# Fitting a nanobody to the helices of FliT

A tryptophan sits on the helical surface of FliT, a flagellar protein from Bacillales, with hydrophobic side chains and several lysines and arginines nearby. That surface is the target for the nanobody followed here. Every structure and every effect on binding comes from computation, with no experiment behind it.

Target sequence: MSVDDYLDLLNYAKAINDGQWQADIIERLKNLPAASAQKQREESVRELWVQFDDVNAVLVELFNKLRENEPTEDQNSLKEKIWELKLERIRLAKRIQSKYIGIR

Starting nanobody: QVQLVESGGGLVQPGGSLRLSCAASGFTLSDYDNYWVRQAPGKGPEWLSHMESGSGNTKYTDSVKGRFTISRDNAKNTLYLQMNSLKPDDTAVYYCVANESLDSLNDYWGQGTQVTVSS

In silico complex, binder last:
Amino acid sequence: MSVDDYLDLLNYAKAINDGQWQADIIERLKNLPAASAQKQREESVRELWVQFDDVNAVLVELFNKLRENEPTEDQNSLKEKIWELKLERIRLAKRIQSKYIGIR
Amino acid sequence: QVQLVESGGGLVQPGGSLRLSCAASGFTLSDYDNYWVRQAPGKGPEWLSHMESGSGNTKYTDSVKGRFTISRDNAKNTLYLQMNSLKPDDTAVYYCVANESLDSLNDYWGQGTQVTVSS
């Protein structure tokens, strides 16, 4: 299965909101073999995956707070933080994908 | 094949107007919450306007109330942002976003369209 195939599956897993399948696809991508110059790219991709995992964990925590309907003055602040992290998440995903596009 | 495509950005003088479009394919916009979000250089993203799924009820952030209008043409499956009385501070990349809810990781984003307000 090529990198392009994995990226197509990741997009589909996102579209159906299947977090477990997304995690499985990401793990397979992290373990793809690489040449020497690609080893340096692979180490950079590992850092991006760590950042991506951190952003996802914070978002899930914020979602739980939003769902509890807590009557705090931070409801708007909570939503602003969610939007900040959603954009960061999308940018991290695109950066990760760009690191794999050059592999054939 | 879900896709959002923004258009209508560009360079405009202060006080001018622009109309942004966001064409959706692969899904029906009115089944989702629709948003316009922007990011100015060196700043975090700012949601501007929200159209609720189904109902079409609209909300705006204070900085754009009275100047910006969100609308949707369901027959064309296209979201719009009419921007009037533009200011230099409105310079940003503008994104169209669709999601089932704010508390979901399953967001659809366009690539963004640049709006520059300058003399």

Residues are numbered sequentially along each chain, not by an antibody scheme. The tryptophan is target W83. In the starting model it is surrounded by the nanobody's Y35 in CDR1, V37, W47 and W109 in the framework, and V97 and L102 in CDR3. The CDR3 loop also reaches target F63, R67, K86 and R89.

Each mutant is compared with the parent, the best design so far. Substitutions always refer to the nanobody.

1. Y35F, D103S and L105Q together sharply reduce predicted binding. In the parent, Y35 rests against target W83, D103 forms a salt bridge with target R67, and L105 lies against target L59, F63 and R89. The mutant drops a hydroxyl, removes a charge and puts a polar amide on a largely hydrophobic patch. It has no reliable pose, and the effects cannot be separated.

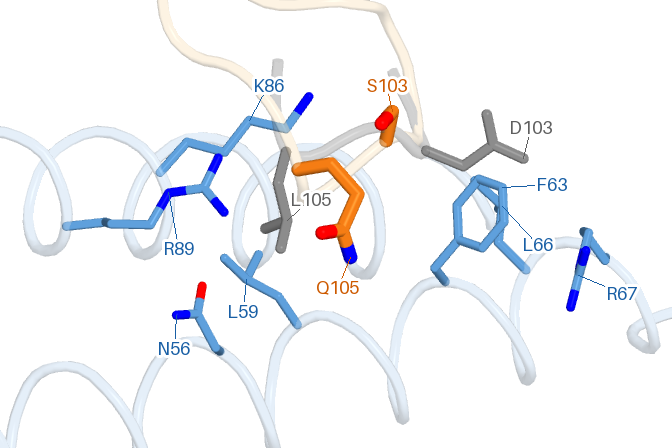
D103S and L105Q near target L59, F63, R67 and R89, with old side chains in gray, new ones in orange and target residues in blue. Each close-up shows one of several predicted models, with close polar atoms joined by dashes; a bond that most other predictions lack is treated as absent in the text.

2. With Y35F and L105M, the nanobody is less likely to bind, by the model. Both substitutions are conservative, yet no dependable pose emerges. Flexible methionine may fit target L59 and F63 less snugly than branched leucine, or the tyrosine hydroxyl may matter beside target W83.

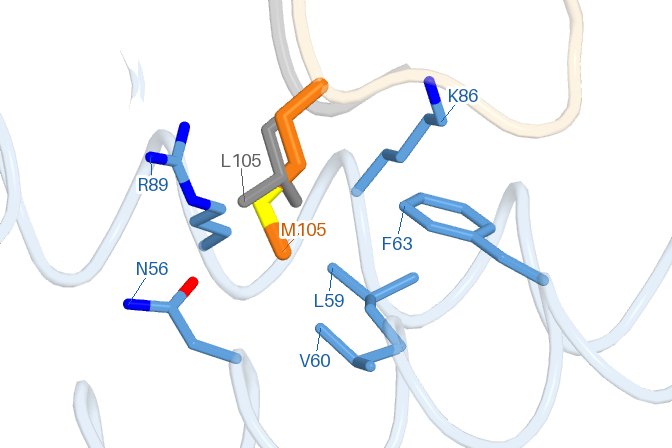
L105M with target N56, L59, V60 and F63.

3. V97M, S101D and L102Q make the modelled interface deteriorate badly. The parent's V97 touches target W83, and S101 only grazes target K86. L102 nestles among target L66, K79, I82 and W83, so a polar glutamine there is a plausible culprit, though there is no trustworthy pose to confirm it.

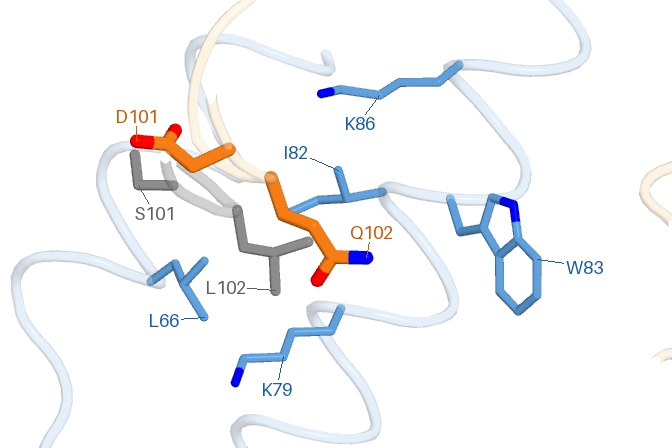
L102Q and S101D near target L66, I82, W83 and K86.

4. For N106V with D107W, predicted binding is greatly reduced. N106 has no consistent contact with FliT, whereas D107 forms a salt bridge with target K86. Tryptophan gives up that charge pairing and needs much more room, which may be why the model cannot place this mutant with confidence.

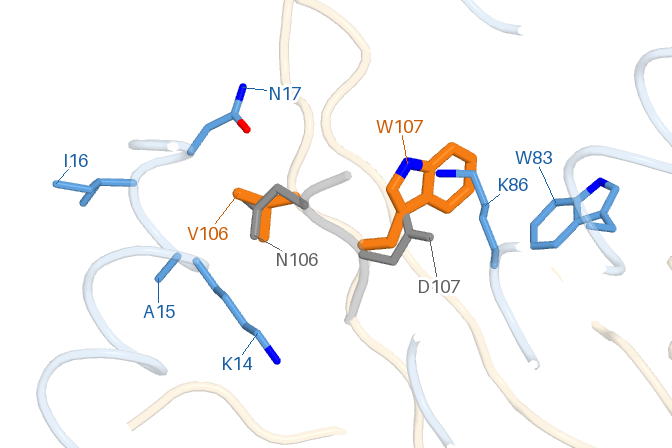
D107W and N106V overlaid on the parent's pose, with target W83, K86 and the stretch from K14 to N17.

5. Y35W and N99L improve predicted binding. W35 keeps an aromatic ring against target W83. N99 only brushed target W83 and K86, but L99 settles against the tryptophan, and a hydrocarbon side chain probably suits that ring better than an amide does. Either substitution could account for the gain, and both pass into the new parent.

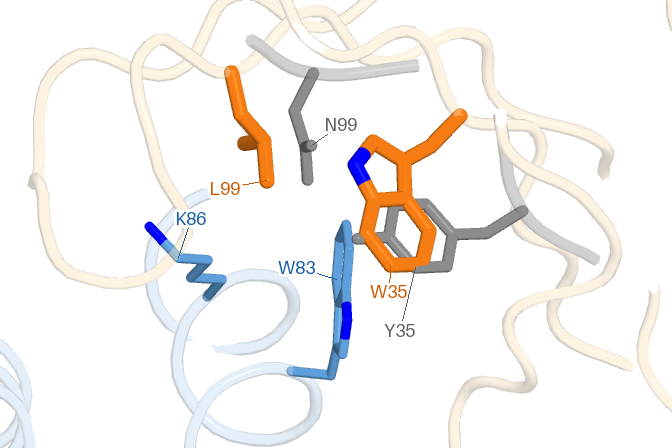
N99L and Y35W with target W83 and K86.

6. D103N plus S104F leaves the nanobody much less likely to bind, by the model. Asparagine has the shape of aspartate but lacks the charge that pairs with target R67. S104 hydrogen-bonds to target K86 through its backbone, which phenylalanine could also do in principle, but the large ring may disturb the loop. The mutant's placement is uncertain.

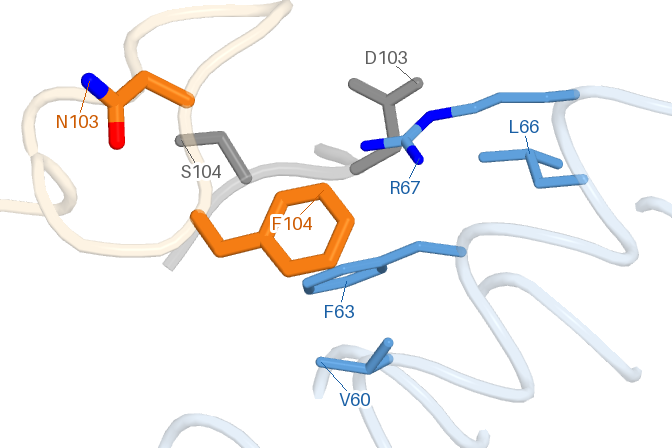
S104F and D103N overlaid on the parent's pose, near target V60, F63, L66 and R67.

7. L99K and L105Y bring a large drop in predicted binding, with no convincing pose. Both replace leucines that lie against FliT: L99 on target W83, and L105 on target L59, F63 and R89. Lysine brings positive charge close to target K86, while tyrosine may be too bulky for the space leucine fills.

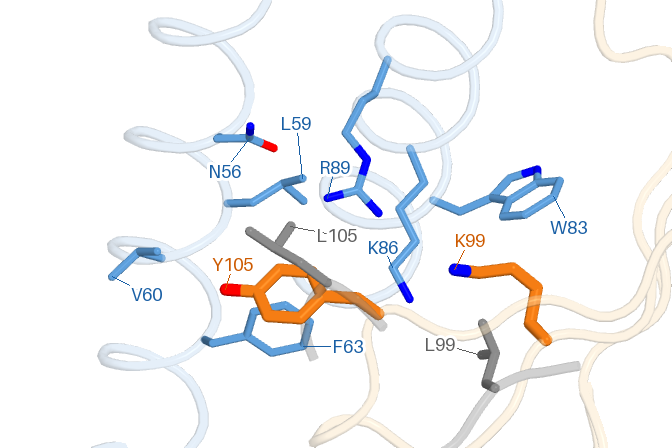
L105Y and L99K near target L59, F63, W83 and K86.

8. The modelled interface deteriorates severely with L99V and D103R. Valine is shorter than leucine and may fall short of target W83. Arginine at 103 turns the attraction to target R67 into a likely repulsion. Without a reliable pose, both explanations remain inferences.

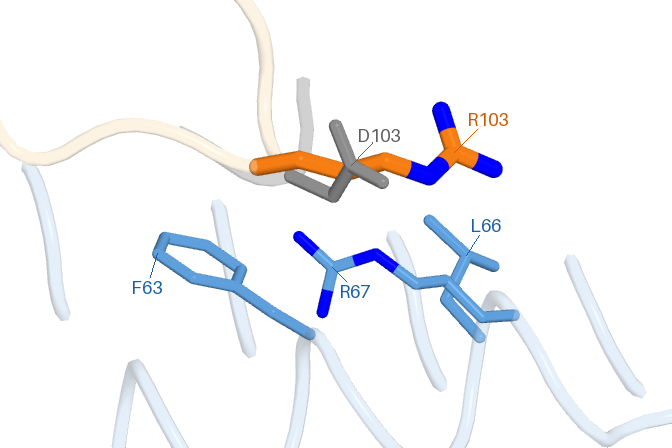
D103R with target F63, L66 and R67.

9. W35F combined with S104E strongly reduces predicted binding. Phenylalanine offers target W83 a smaller ring. Glutamate might seem a good match for nearby target K86 and R67, but the parent's S104 makes its contact through the backbone, and a long charged side chain may not fit there. The model settles on no pose.

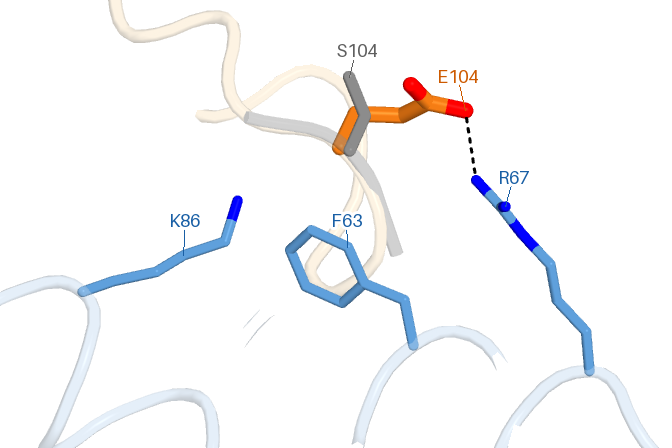
S104E with target F63, R67 and K86.

10. After D103Y and S104I, binding is far less likely, by the model. Tyrosine cannot make the salt bridge to target R67, and isoleucine's branch next to the backbone could strain the loop where it meets target K86. Both add hydrophobic surface near target F63, but no credible pose results.

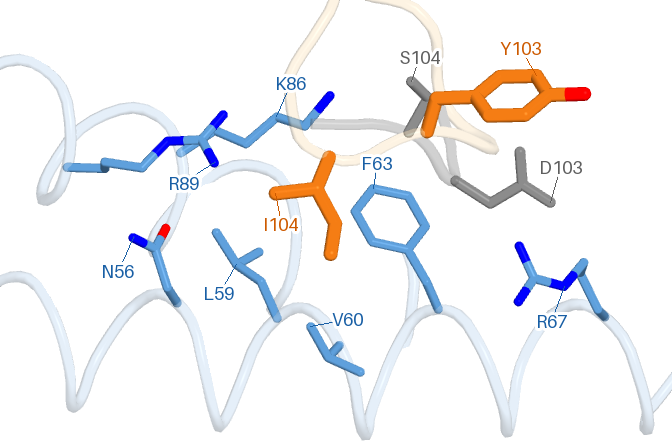
S104I and D103Y near target F63, R67, K86 and R89.

11. D103L, S104V and D107Y reduce predicted binding by a wide margin and leave the pose unresolved. This mutant removes the aspartates that pair with target R67 and K86, and again puts a branched residue at 104. The loop is left with little to offset the site's positive charge.

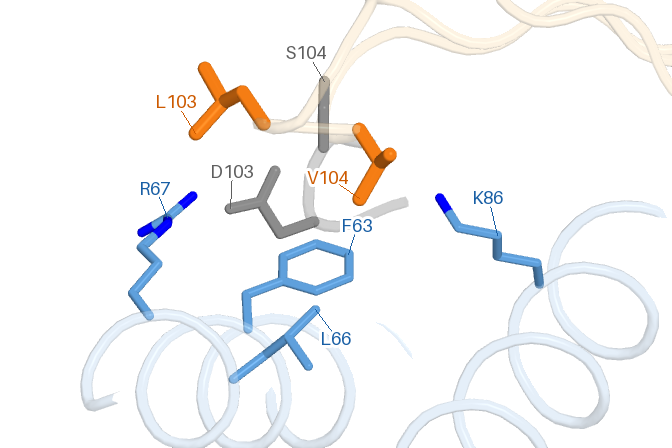
D103L and S104V overlaid on the parent's pose, near target F63, L66, R67 and K86.

12. With D103Q and D107H, the modelled interface is much poorer. These side chains stay polar and can form hydrogen bonds, but neither is negatively charged, and no firm pose is found. Polarity alone seems not to replace the pair of salt bridges to target R67 and K86.

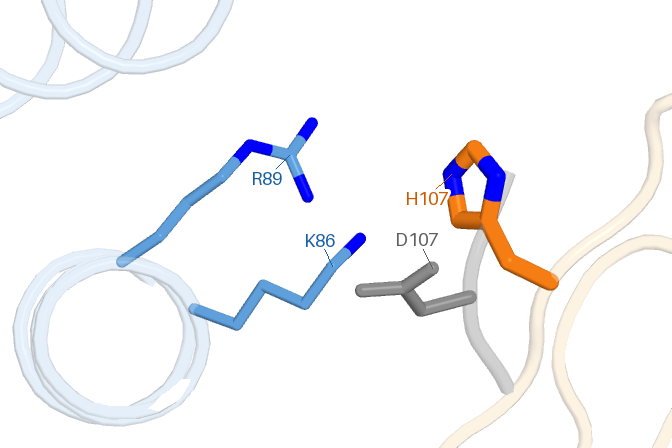
D107H overlaid on the parent's pose, with target K86 and R89.

13. Predicted binding falls steeply for D103E with D107N, and the pose is again unreliable. Glutamate keeps the charge facing target R67 but extends its reach, while asparagine keeps the size facing target K86 but loses the charge. Every mutant so far that alters D107 has fared badly, though always alongside another substitution.

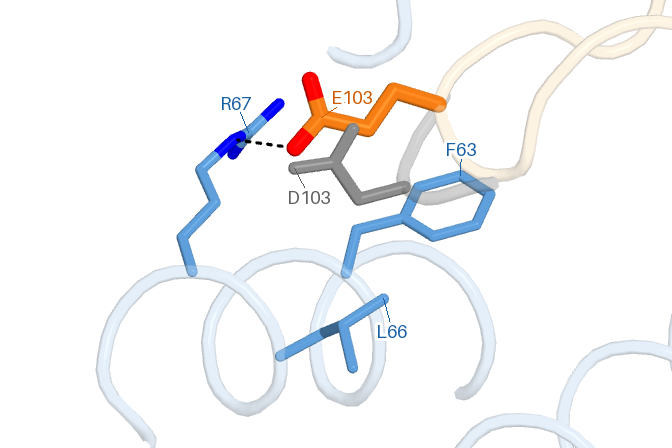
D103E with target F63, L66 and R67.

14. D103S, S104P and L105W reduce predicted binding. The nanobody still docks, in a shifted position. S103 leaves target R67 and makes a backbone hydrogen bond to target K86. P104 takes over leucine's place on target L59 and F63, with a backbone bond to target R89, while W105 lies on target N56 and V60.

The shift spreads further: nanobody H50 meets target W83, Y95 bonds to target K94, and D107 gains a salt bridge with target R89. Meanwhile P45 loses target L87, L99 loses target W83, and L102 loses target K79. The new contacts apparently do not make up for the old ones.

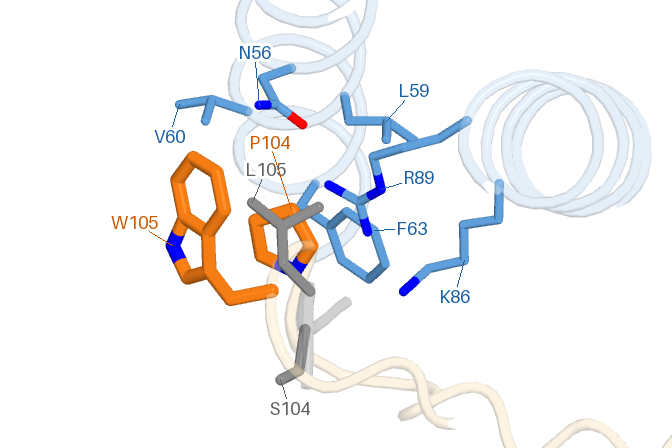
L105W and S104P with target N56, L59, V60, F63 and R89.

15. W35Y and D103S make the nanobody more likely to bind, by the model. The restored Y35 rests on target W83, as tryptophan did. S103 keeps the contact with target F63 and the backbone hydrogen bond to target R67, but loses the salt bridge, so the contacts do not explain the gain. They do show that this pose can survive without a charge at 103. This mutant becomes the parent, differing from the start by N99L and D103S.

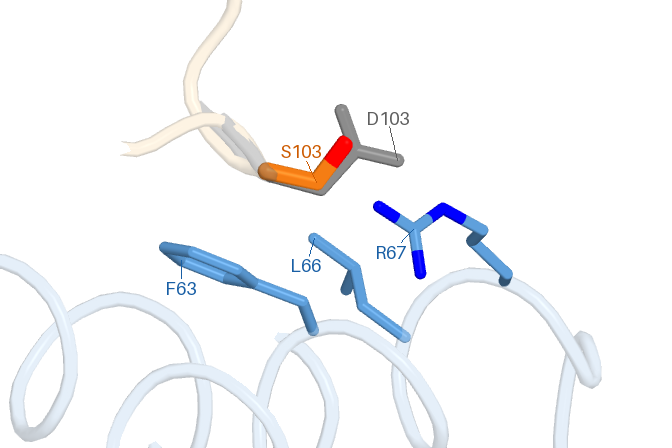
D103S with target F63, L66 and R67.

16. V97P with L102F causes the modelled interface to deteriorate sharply. In this parent, V97 only skims target W83, and L102 lies against target K79, I82 and W83. Proline constrains the base of CDR3 and phenylalanine enlarges a closely packed side chain, so the loop may have to adjust. The model finds no secure placement for it.

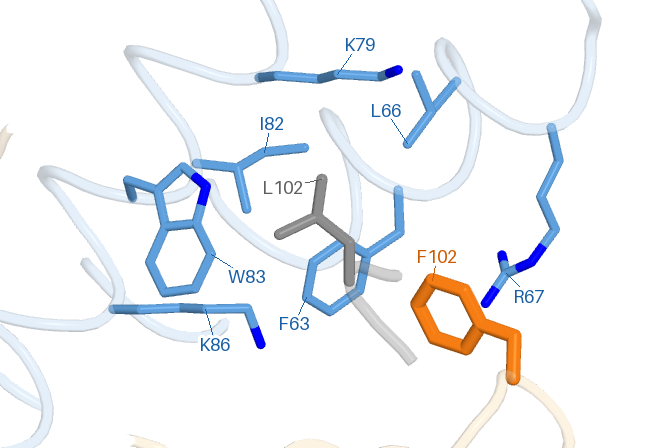
L102F overlaid on the parent's pose, near target L66, K79, I82, W83 and K86.

17. V97P, L102F and S103D together improve predicted binding. P97 now presses against target W83. F102 keeps the parent leucine's partners, adds target L66 and K86, and makes a backbone hydrogen bond to K86. D103 restores the salt bridge with target R67, and L105 gains contact with target N56 and a backbone bond to target R89.

This mutant differs from the previous one only at 103, so aspartate makes the difference when P97 and F102 are present. Its salt bridge may hold the altered loop in place. All of these substitutions are kept.

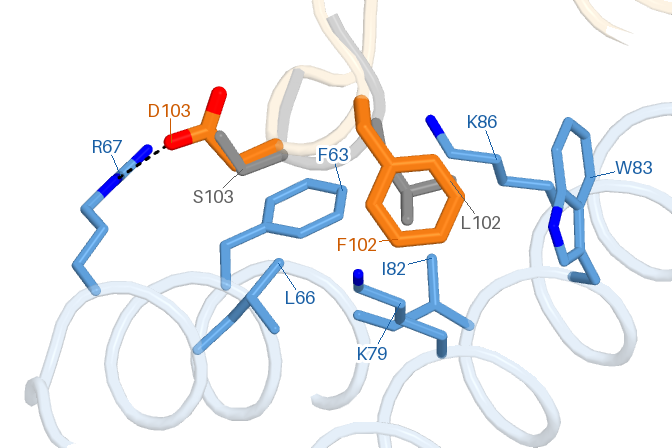
L102F and S103D with target F63, L66, R67, I82, W83 and K86.

Mutant 17 is the best design overall, carrying V97P, N99L and L102F relative to the start. Its predicted binding is greatly improved over the starting nanobody's, although the modelled interface earns only moderate confidence.

Final nanobody: QVQLVESGGGLVQPGGSLRLSCAASGFTLSDYDNYWVRQAPGKGPEWLSHMESGSGNTKYTDSVKGRFTISRDNAKNTLYLQMNSLKPDDTAVYYCPALESFDSLNDYWGQGTQVTVSS

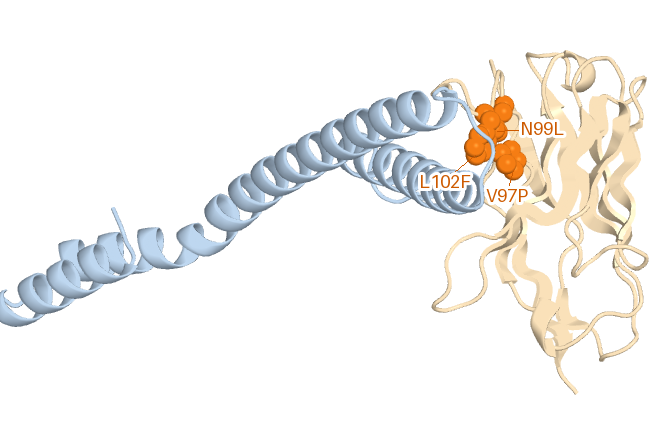
The whole final complex, with FliT in pale blue, the nanobody in pale orange and the side chains that differ from the start as orange spheres.

The predictions favor, first, a hydrophobic and aromatic enclosure for target W83. Nanobody Y35, V37, P45, W47 and W109 supply much of it, joined by P97, L99 and F102, which also reaches target L66 and I82. Tyrosine and tryptophan both appear at 35 in improved designs. On the framework side, Q39 and Y95 lie on target L87 and hydrogen-bond to target R91, and W109 covers target I90, though these positions were never varied.

Along the rest of CDR3, the model prefers a small serine at 104, leucine at 105 against target L59 and F63, and aspartate at 107 facing target K86. Position 103 depends on its neighbors: serine serves with V97 and L102, but aspartate, paired with target R67, is strongly preferred with P97 and F102.

The changes to avoid, as far as these combined substitutions can show, are polar or charged replacements for the hydrophobic residues at 99, 102 and 105, phenylalanine at 35, larger side chains at 103 to 105, and loss of the negative charge at 107.